Mutating a minibinder against a pentapeptide repeat protein

The target is a pentapeptide repeat-containing protein from Cyanophyceae, possibly a single domain of it.

Target sequence: MADLSRANLSGANFRRADVSDVILCEANLNKADLRGVNLRANLFGANLSEANLSGADLSTADIREVNLSGANLENIKWDDETRWPDPTEVAKAKNIPEALKQQLGIIDTSPARG

Starting binder sequence: SRELRKKAYQALTEKIQELGFGQDAGIIIAAVMRFDKYLEEGDIEKLREEIKKALEEDLDEIEGLTEENIDELIDAFLEGYREELKSQ

This is the structural model for those sequences.
């Protein structure tokens, strides 16, 4: 089993990678390309700021304490075993699926035009 | 066992950065992960052959990768593994 704890993977391309069951605790994945990647992994405390997670599979992943500021969450997959950081951190991401917002109680306060 | 190979992957990641392949780290690490089971089987030659084959199949995604660089990456990984065994 791979242990990449605290690895510097900023900007890394993971396209076509399968990183299931990998330990990525506290890894720096800032701006990484993770589109469509199998991320059924331990990401506790990782930095995913500005990472592109579009279409990634986070089922069973541990993403508690993860920095999601600016991360693209379009079309991600997750399940009831996925462990999320505080909803206020998730709210800093982009393109958050509506079902996820509802599950986590994230309120989109974008002003309505009236 | 399927215990963590922390020193092996740490050494691999450091070598990736040293050689300037940081942008391709995910692809390289994934290739190694597919075959690290051969460490438990003690078949180091098979592990090297399969990793080289996998990385050569992905060469169009990793600009500047050479057979020498692939050997350097594998050597770093194996040295990290040997260091891990010594710390037992």
């Amino acid at each position: 089993m791979a242990d990449l704890s605290r690895a510097n993977l900023s900007g890394a391309n993971f396209r076509r990678a399968d990183v299931s069951d990998v330990i990525l605790c506290e890894a720096n994945l800032n701006k990484a390309d993770l589109r469509g990647v199998n991320l059924r992994a331990n990401l506790f405390g990782a930095n995913l700021s500005e990472a592109n997670l579009s279409g990634a599979d986070l089922s069973t992943a541990d993403i508690r304490e993860v920095n999601l500021s600016g991360a693209n969450l379009e079309n991600i997959k997750w399940d009831d075993e996925t462990r999320w950081p505080d909803p206020t951190e998730v709210a800093k991401a982009k393109n958050i699926p509506e079902a996820l917002k509802q599950q986590l109680g994230i309120i989109d306060t974008s002003p309505a035009r009236g | 066992s399927r215990e963590l190979r922390k020193k092996a992957y740490q050494a691999l990641t450091e070598k990736i950065q040293e050689l300037g392949f940081g942008q391709d780290a995910g692809i390289i690490i994934a290739a190694v992960m597919r075959f690290d089971k051969y460490l438990e089987e003690g078949d180091i030659e098979k592990l090297r052959e399969e990793i080289k084959k996998a990385l050569e199949e992905d060469l169009d995604e990793i600009e500047g990768l050479t057979e020498e660089n692939i050997d350097e990456l594998i050597d770093a990984f194996l040295e990290g593994y040997r260091e891990e065994l010594k710390s037992q």

None of these binders has been made or tested; all structures and binding effects are predictions.

Problem: How does L4N+Q17H compare with the starting binder?

Solution: Predicted binding is improved. In the binder's opening loop, Leu4 rests against target Met1 and Ile23, whereas Asn4 forms a backbone hydrogen bond with target Asp3. In helix 1, His17 keeps the glutamine's hydrogen bond to the target Asn8 backbone and also lies against that residue. Either mutation could be responsible. This mutant becomes the parent sequence.

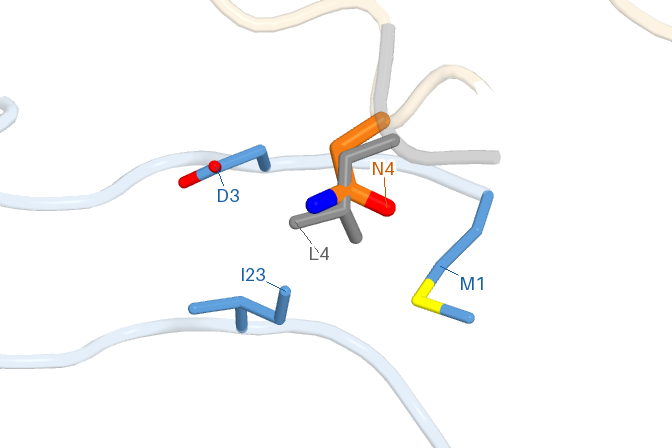
L4N with target Met1, Asp3 and Ile23; in close-ups the old side chain is gray, the new one orange and the target blue. Here and below, any dashes link polar atoms that lie close in one sampled model; the discussion ignores those that don't recur across predictions.

Problem: What does I27W+E61Y do to this parent sequence?

Solution: The mutant is predicted to bind worse. In helix 2, Trp27 keeps the isoleucine's backbone hydrogen bond and packing with target Asn13, and also reaches target Arg16. In helix 3, neutral Tyr61 cannot replace the glutamate's salt bridge to target Arg15, a plausible cost. The parent sequence stays.

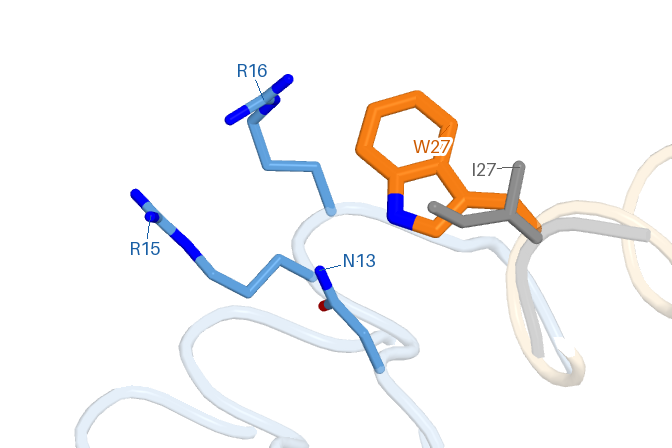
I27W with target Asn13, Arg15 and Arg16.

Problem: How does K6F+T13I, in helix 1, fare?

Solution: It ranks higher. Phe6 lies against target Asp3, as the lysine does. Ile13 brushes target Leu4, Ala7 and Asn8, losing the threonine's faint contact with Leu9. Binder Arg5 gains a backbone hydrogen bond to target Met1, while binder Asn4 loses its bond to Asp3. The greasier side chains may seat the helix better, but neither is tested alone. Both are carried forward.

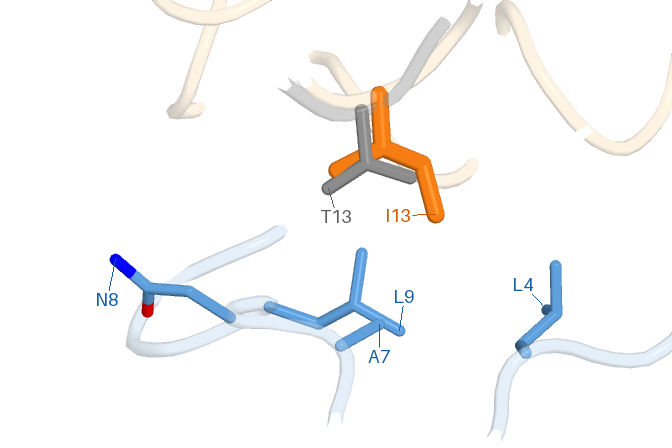
T13I with target Leu4, Ala7, Asn8 and Leu9.

Problem: What is the effect of R5Y+D36L?

Solution: Predicted binding is reduced. In the opening loop, Tyr5 only grazes target Met1, without the arginine's backbone hydrogen bond. In helix 2, Leu36 loses the aspartate's faint contact with target Ala2. The missing bond may matter more, although a side chain can affect it only indirectly. Neither mutation is kept.

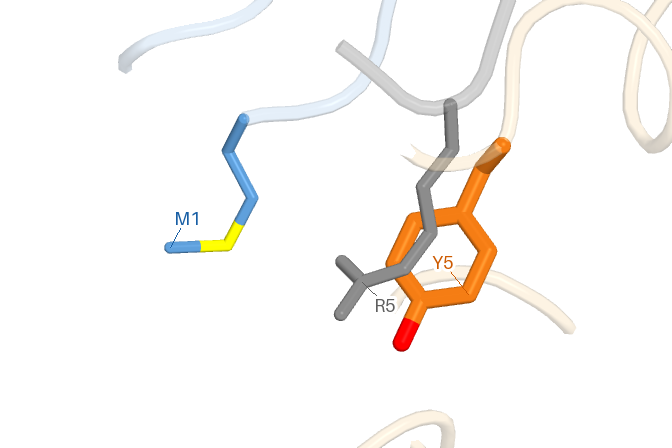
R5Y with target Met1.

Problem: Where does A25E+I27T, in helix 2, rank?

Solution: It ranks far lower and is dropped. In the parent sequence, Ala25 sits lightly against target Leu9 and Ala12, and Ile27 meets target Asn13. The mutant has no reliably modelled placement, so its contacts are unknown. A long, charged glutamate may fit poorly beside those nonpolar residues.

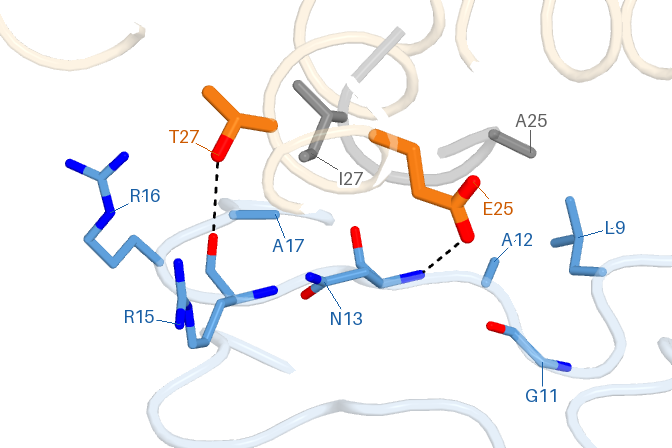
A25E+I27T with target Leu9, Ala12, Asn13 and their neighbors.

Problem: What happens with R5I+I27T?

Solution: This mutant is predicted to bind worse and is set aside. Ile5 trades the backbone hydrogen bond to target Met1 for packing. Thr27 keeps the backbone bond to target Asn13, but replaces packing with another hydrogen bond. Since Thr27 allows a defined complex here, Glu25 becomes the likelier culprit in the previous mutant.

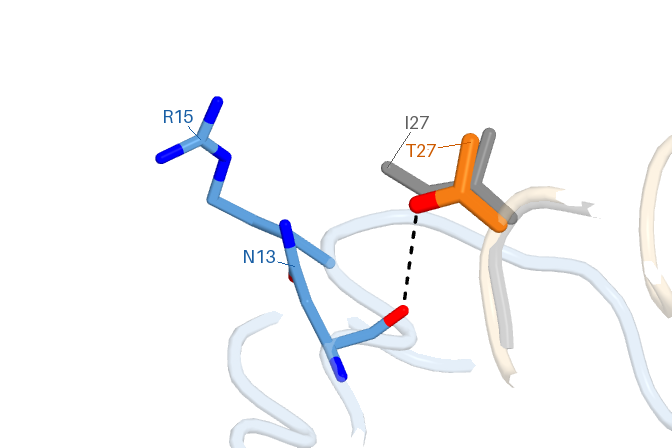
I27T with target Asn13 and Arg15.

Problem: How does R2L+F6L compare with the parent sequence?

Solution: It ranks lower and is not retained. In the opening loop, Leu2 loses the arginine's slight contact with target Met1. Leu6 still lies against target Asp3. Leucine may cover that surface less well than a flat ring, but the contacts hardly explain the result.

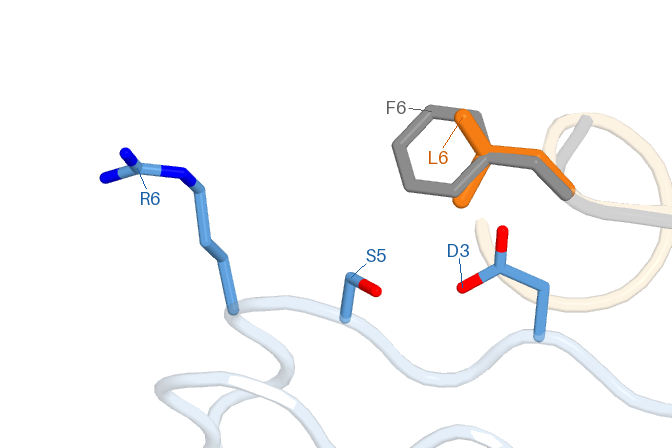
F6L with target Asp3, Ser5 and Arg6.

Problem: What does F6Y+I13A do?

Solution: Predicted binding is reduced, so the parent sequence stands. Tyr6 preserves the contact with target Asp3. Ala13 still skims target Leu4 and Ala7 but no longer reaches Asn8, while binder Gln10 gains a hydrogen bond to the target Ser5 backbone. Alanine may leave space unfilled, or the tyrosine hydroxyl may be unwelcome.

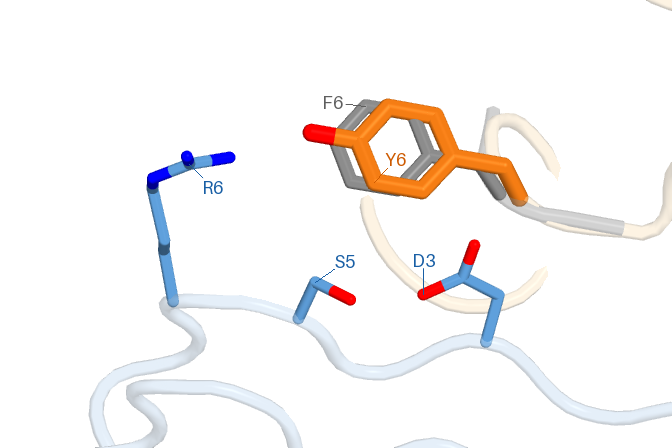
F6Y with target Asp3, Ser5 and Arg6.

Problem: How does R5I+I29N fare?

Solution: It is predicted to bind worse and is discarded. Ile5 again touches target Met1 without the backbone hydrogen bond. In helix 2, polar Asn29 keeps the isoleucine's contact with target Leu4. Binder Ile13 settles against Leu4 too, while binder Met33 leaves target Val19. Both R5I mutants rank lower, which casts suspicion on that mutation.

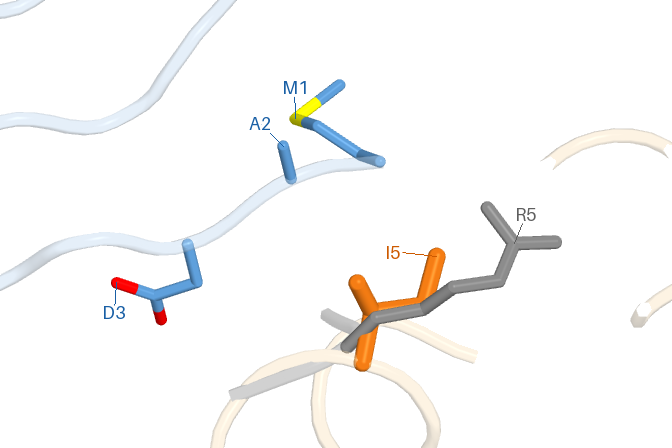
R5I with target Met1, Ala2 and Asp3.

Problem: What is the effect of H17N+I27L?

Solution: Predicted binding is greatly reduced, and neither mutation is kept. The shorter Asn17 loses the histidine's hydrogen bond and close packing with target Asn8. Leu27 preserves the contacts with target Asn13, while binder Arg5 loses its bond to target Met1. The contacts point toward position 17, without isolating it.

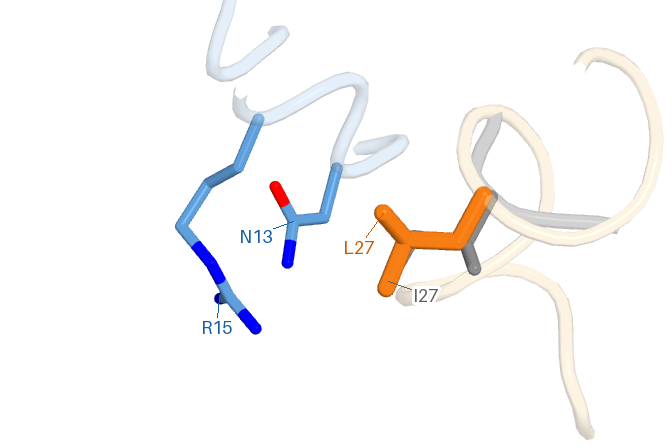
I27L with target Asn13 and Arg15.

Problem: Where does E3L+I29S rank?

Solution: It ranks about level with the parent sequence, which stays. In the opening loop, Leu3 loses a faint contact with target Met1. Ser29 only brushes target Leu4 and Phe14, but binder Met33 shifts from target Val19 to Leu4, perhaps compensating. Binder Glu61 switches its salt bridge from target Arg15 to Arg16.

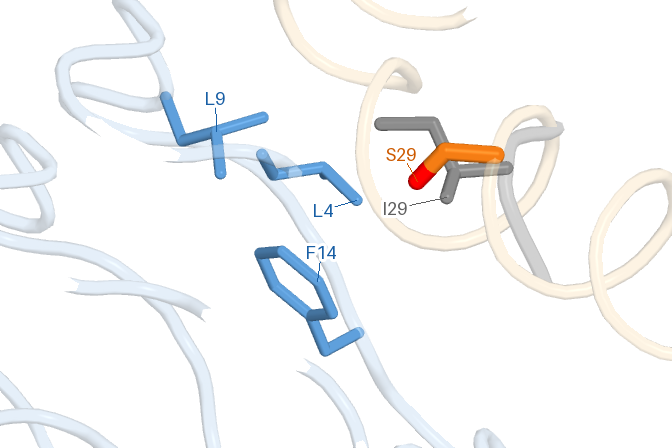
I29S with target Leu4, Leu9 and Phe14.

Problem: What happens with F6R+I13Y?

Solution: The mutant is predicted to bind much worse and is dropped. Arg6 lies against target Asp3 but forms no salt bridge. Tyr13 presses against target Asn8 and Leu9 and hydrogen-bonds to the Asn8 backbone, while binder Arg5 loses its bond to target Met1. Despite its added contacts, the bulky tyrosine may displace helix 1.

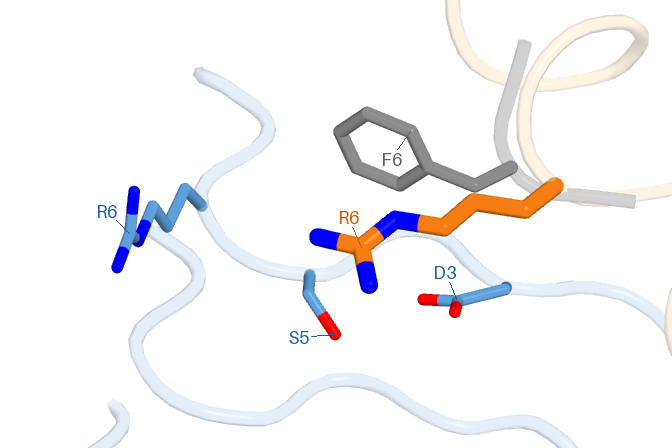
F6R with target Asp3, Ser5 and Arg6.

Problem: How does R5E+E61I compare with the parent sequence?

Solution: It ranks lower and is set aside. Glu5 grazes target Met1 and Ala2 without the backbone hydrogen bond. Ile61 stays near target Arg15 but has no charge to pair with it. Either loss could account for the result.

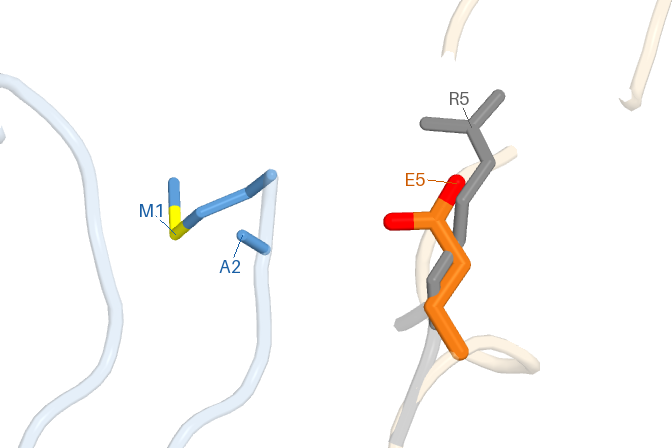
R5E with target Met1 and Ala2.

Problem: What does F21L+M33I do?

Solution: Predicted binding is improved. Binder position 21, in a loop, has no lasting target contact with either side chain. In helix 2, Ile33 keeps the methionine's contacts with target Ala2 and Val22 but gives up Val19. The less flexible isoleucine may suit this nonpolar patch, or Leu21 may act through the binder's fold; the contacts do not decide. This mutant becomes the parent sequence.

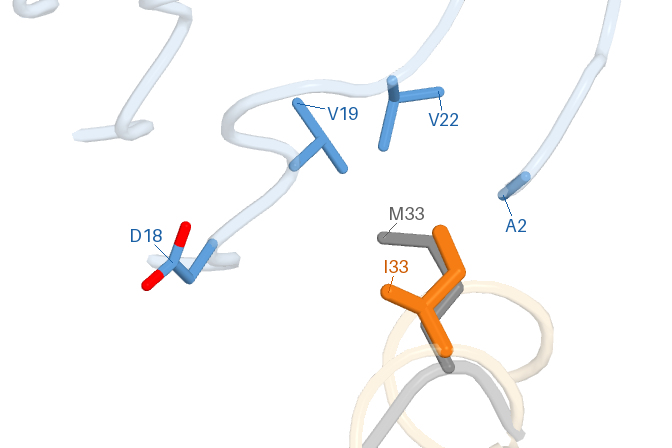
M33I with target Ala2, Asp18, Val19 and Val22.

Problem: How does A30M+E50A fare?

Solution: It ranks far lower and is not kept. In helix 2, Ala30 lightly touches target Ala17, whereas the longer Met30 reaches target Val19. Position 50, in helix 3, has no persistent target contact before or after. Binder Arg5 loses its bond to target Met1, suggesting that the binder shifts.

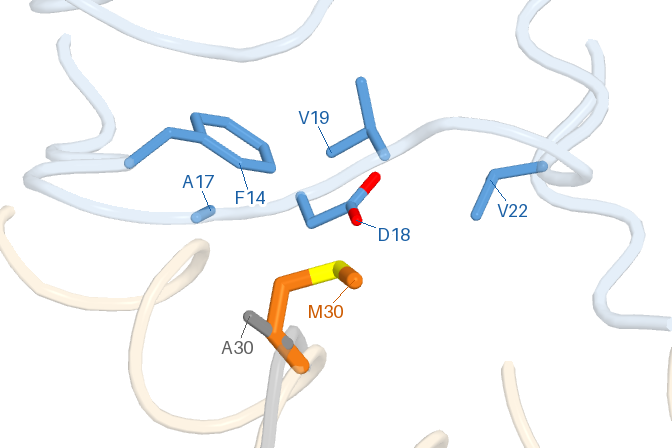
A30M with target Phe14, Ala17, Asp18, Val19 and Val22.

Problem: What is the effect of A30M+N69V?

Solution: Predicted binding is sharply reduced, so the parent sequence stays. Met30 again meets target Val19, while position 69, in helix 4, makes no regular target contact either way. Binder Arg5 and Gly26 lose their backbone bonds to target Met1 and Asn13 respectively, and binder Glu61 loses its salt bridge. Methionine may be wedging the partners apart.

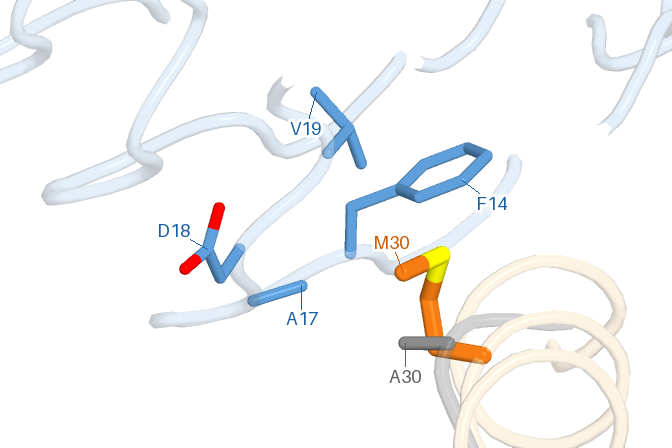
A30M with target Phe14, Ala17, Asp18 and Val19.

Problem: Where does Q23T+I29L rank?

Solution: Predicted binding is essentially unchanged, and the parent sequence is retained. In the loop before helix 2, Thr23 keeps the backbone hydrogen bond to target Asn13, which needs no particular side-chain group. Leu29 holds the contact with target Leu4 and adds Leu9, without evident benefit.

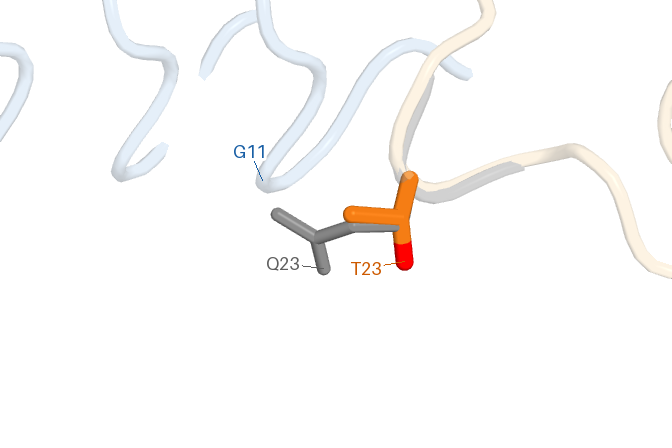
Q23T with target Gly11.

Problem: What happens with A30M+D58M?

Solution: This mutant is predicted to bind far worse and is dropped. Met30 reaches target Val19, and binder Arg5 again loses its bond to target Met1. Position 58, in helix 3, has no stable target contact in the parent sequence or the mutant. A30M fares similarly with three different partner mutations, strongly suggesting that methionine is too large here.

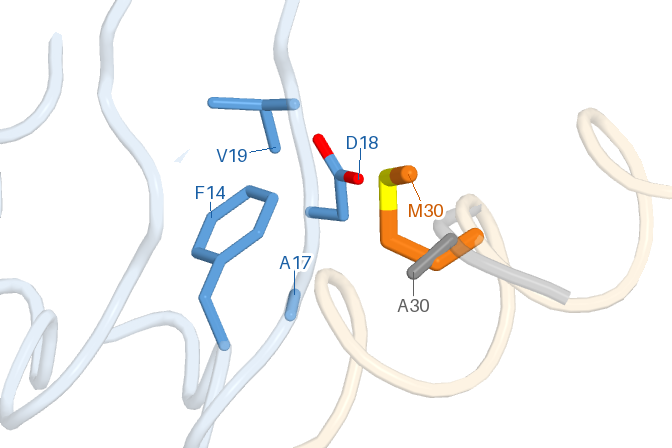
A30M with target Phe14, Ala17, Asp18 and Val19.

The best design overall carries L4N+K6F+T13I+Q17H+F21L+M33I. It ranks far higher than the starting binder, and its interface is predicted with confidence.

Final binder sequence: SRENRFKAYQALIEKIHELGLGQDAGIIIAAVIRFDKYLEEGDIEKLREEIKKALEEDLDEIEGLTEENIDELIDAFLEGYREELKSQ

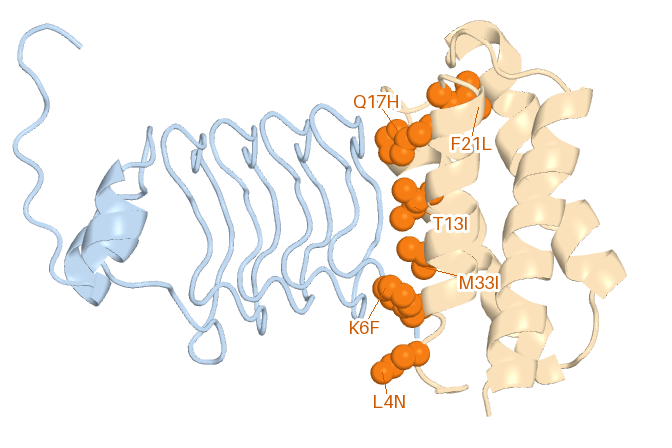
The final complex, with the target pale blue, the binder pale orange and the mutated side chains as orange spheres.

The predictions favor a binder that hydrogen-bonds to the backbone of the target's N-terminal loops. Binder Glu3 and Arg5 bond to target Met1, binder His17 to target Asn8, and binder Gln23, Gly26 and Ile27 to target Asn13. Around these bonds, binder Phe6 covers target Asp3, Tyr9 meets Ala2 and Leu4, Ile29 meets Leu4, and Ile33 meets Ala2 and Val22. Binder Glu61 pairs with target Arg15.

Because mutations come in pairs, individual preferences are inferred. The predictions favor arginine at binder position 5, phenylalanine at 6, medium-sized nonpolar side chains at 13, 27 and 33, histidine at 17, small residues at 25 and 30, and an acid at 61. Positions 23 and 29 appear more tolerant. Methionine at 30 is the clearest thing to avoid, followed by glutamate at 25, asparagine at 17 and the F6R+I13Y pair. Added contacts do not improve predicted binding in mutants that lose the backbone bonding to target Met1.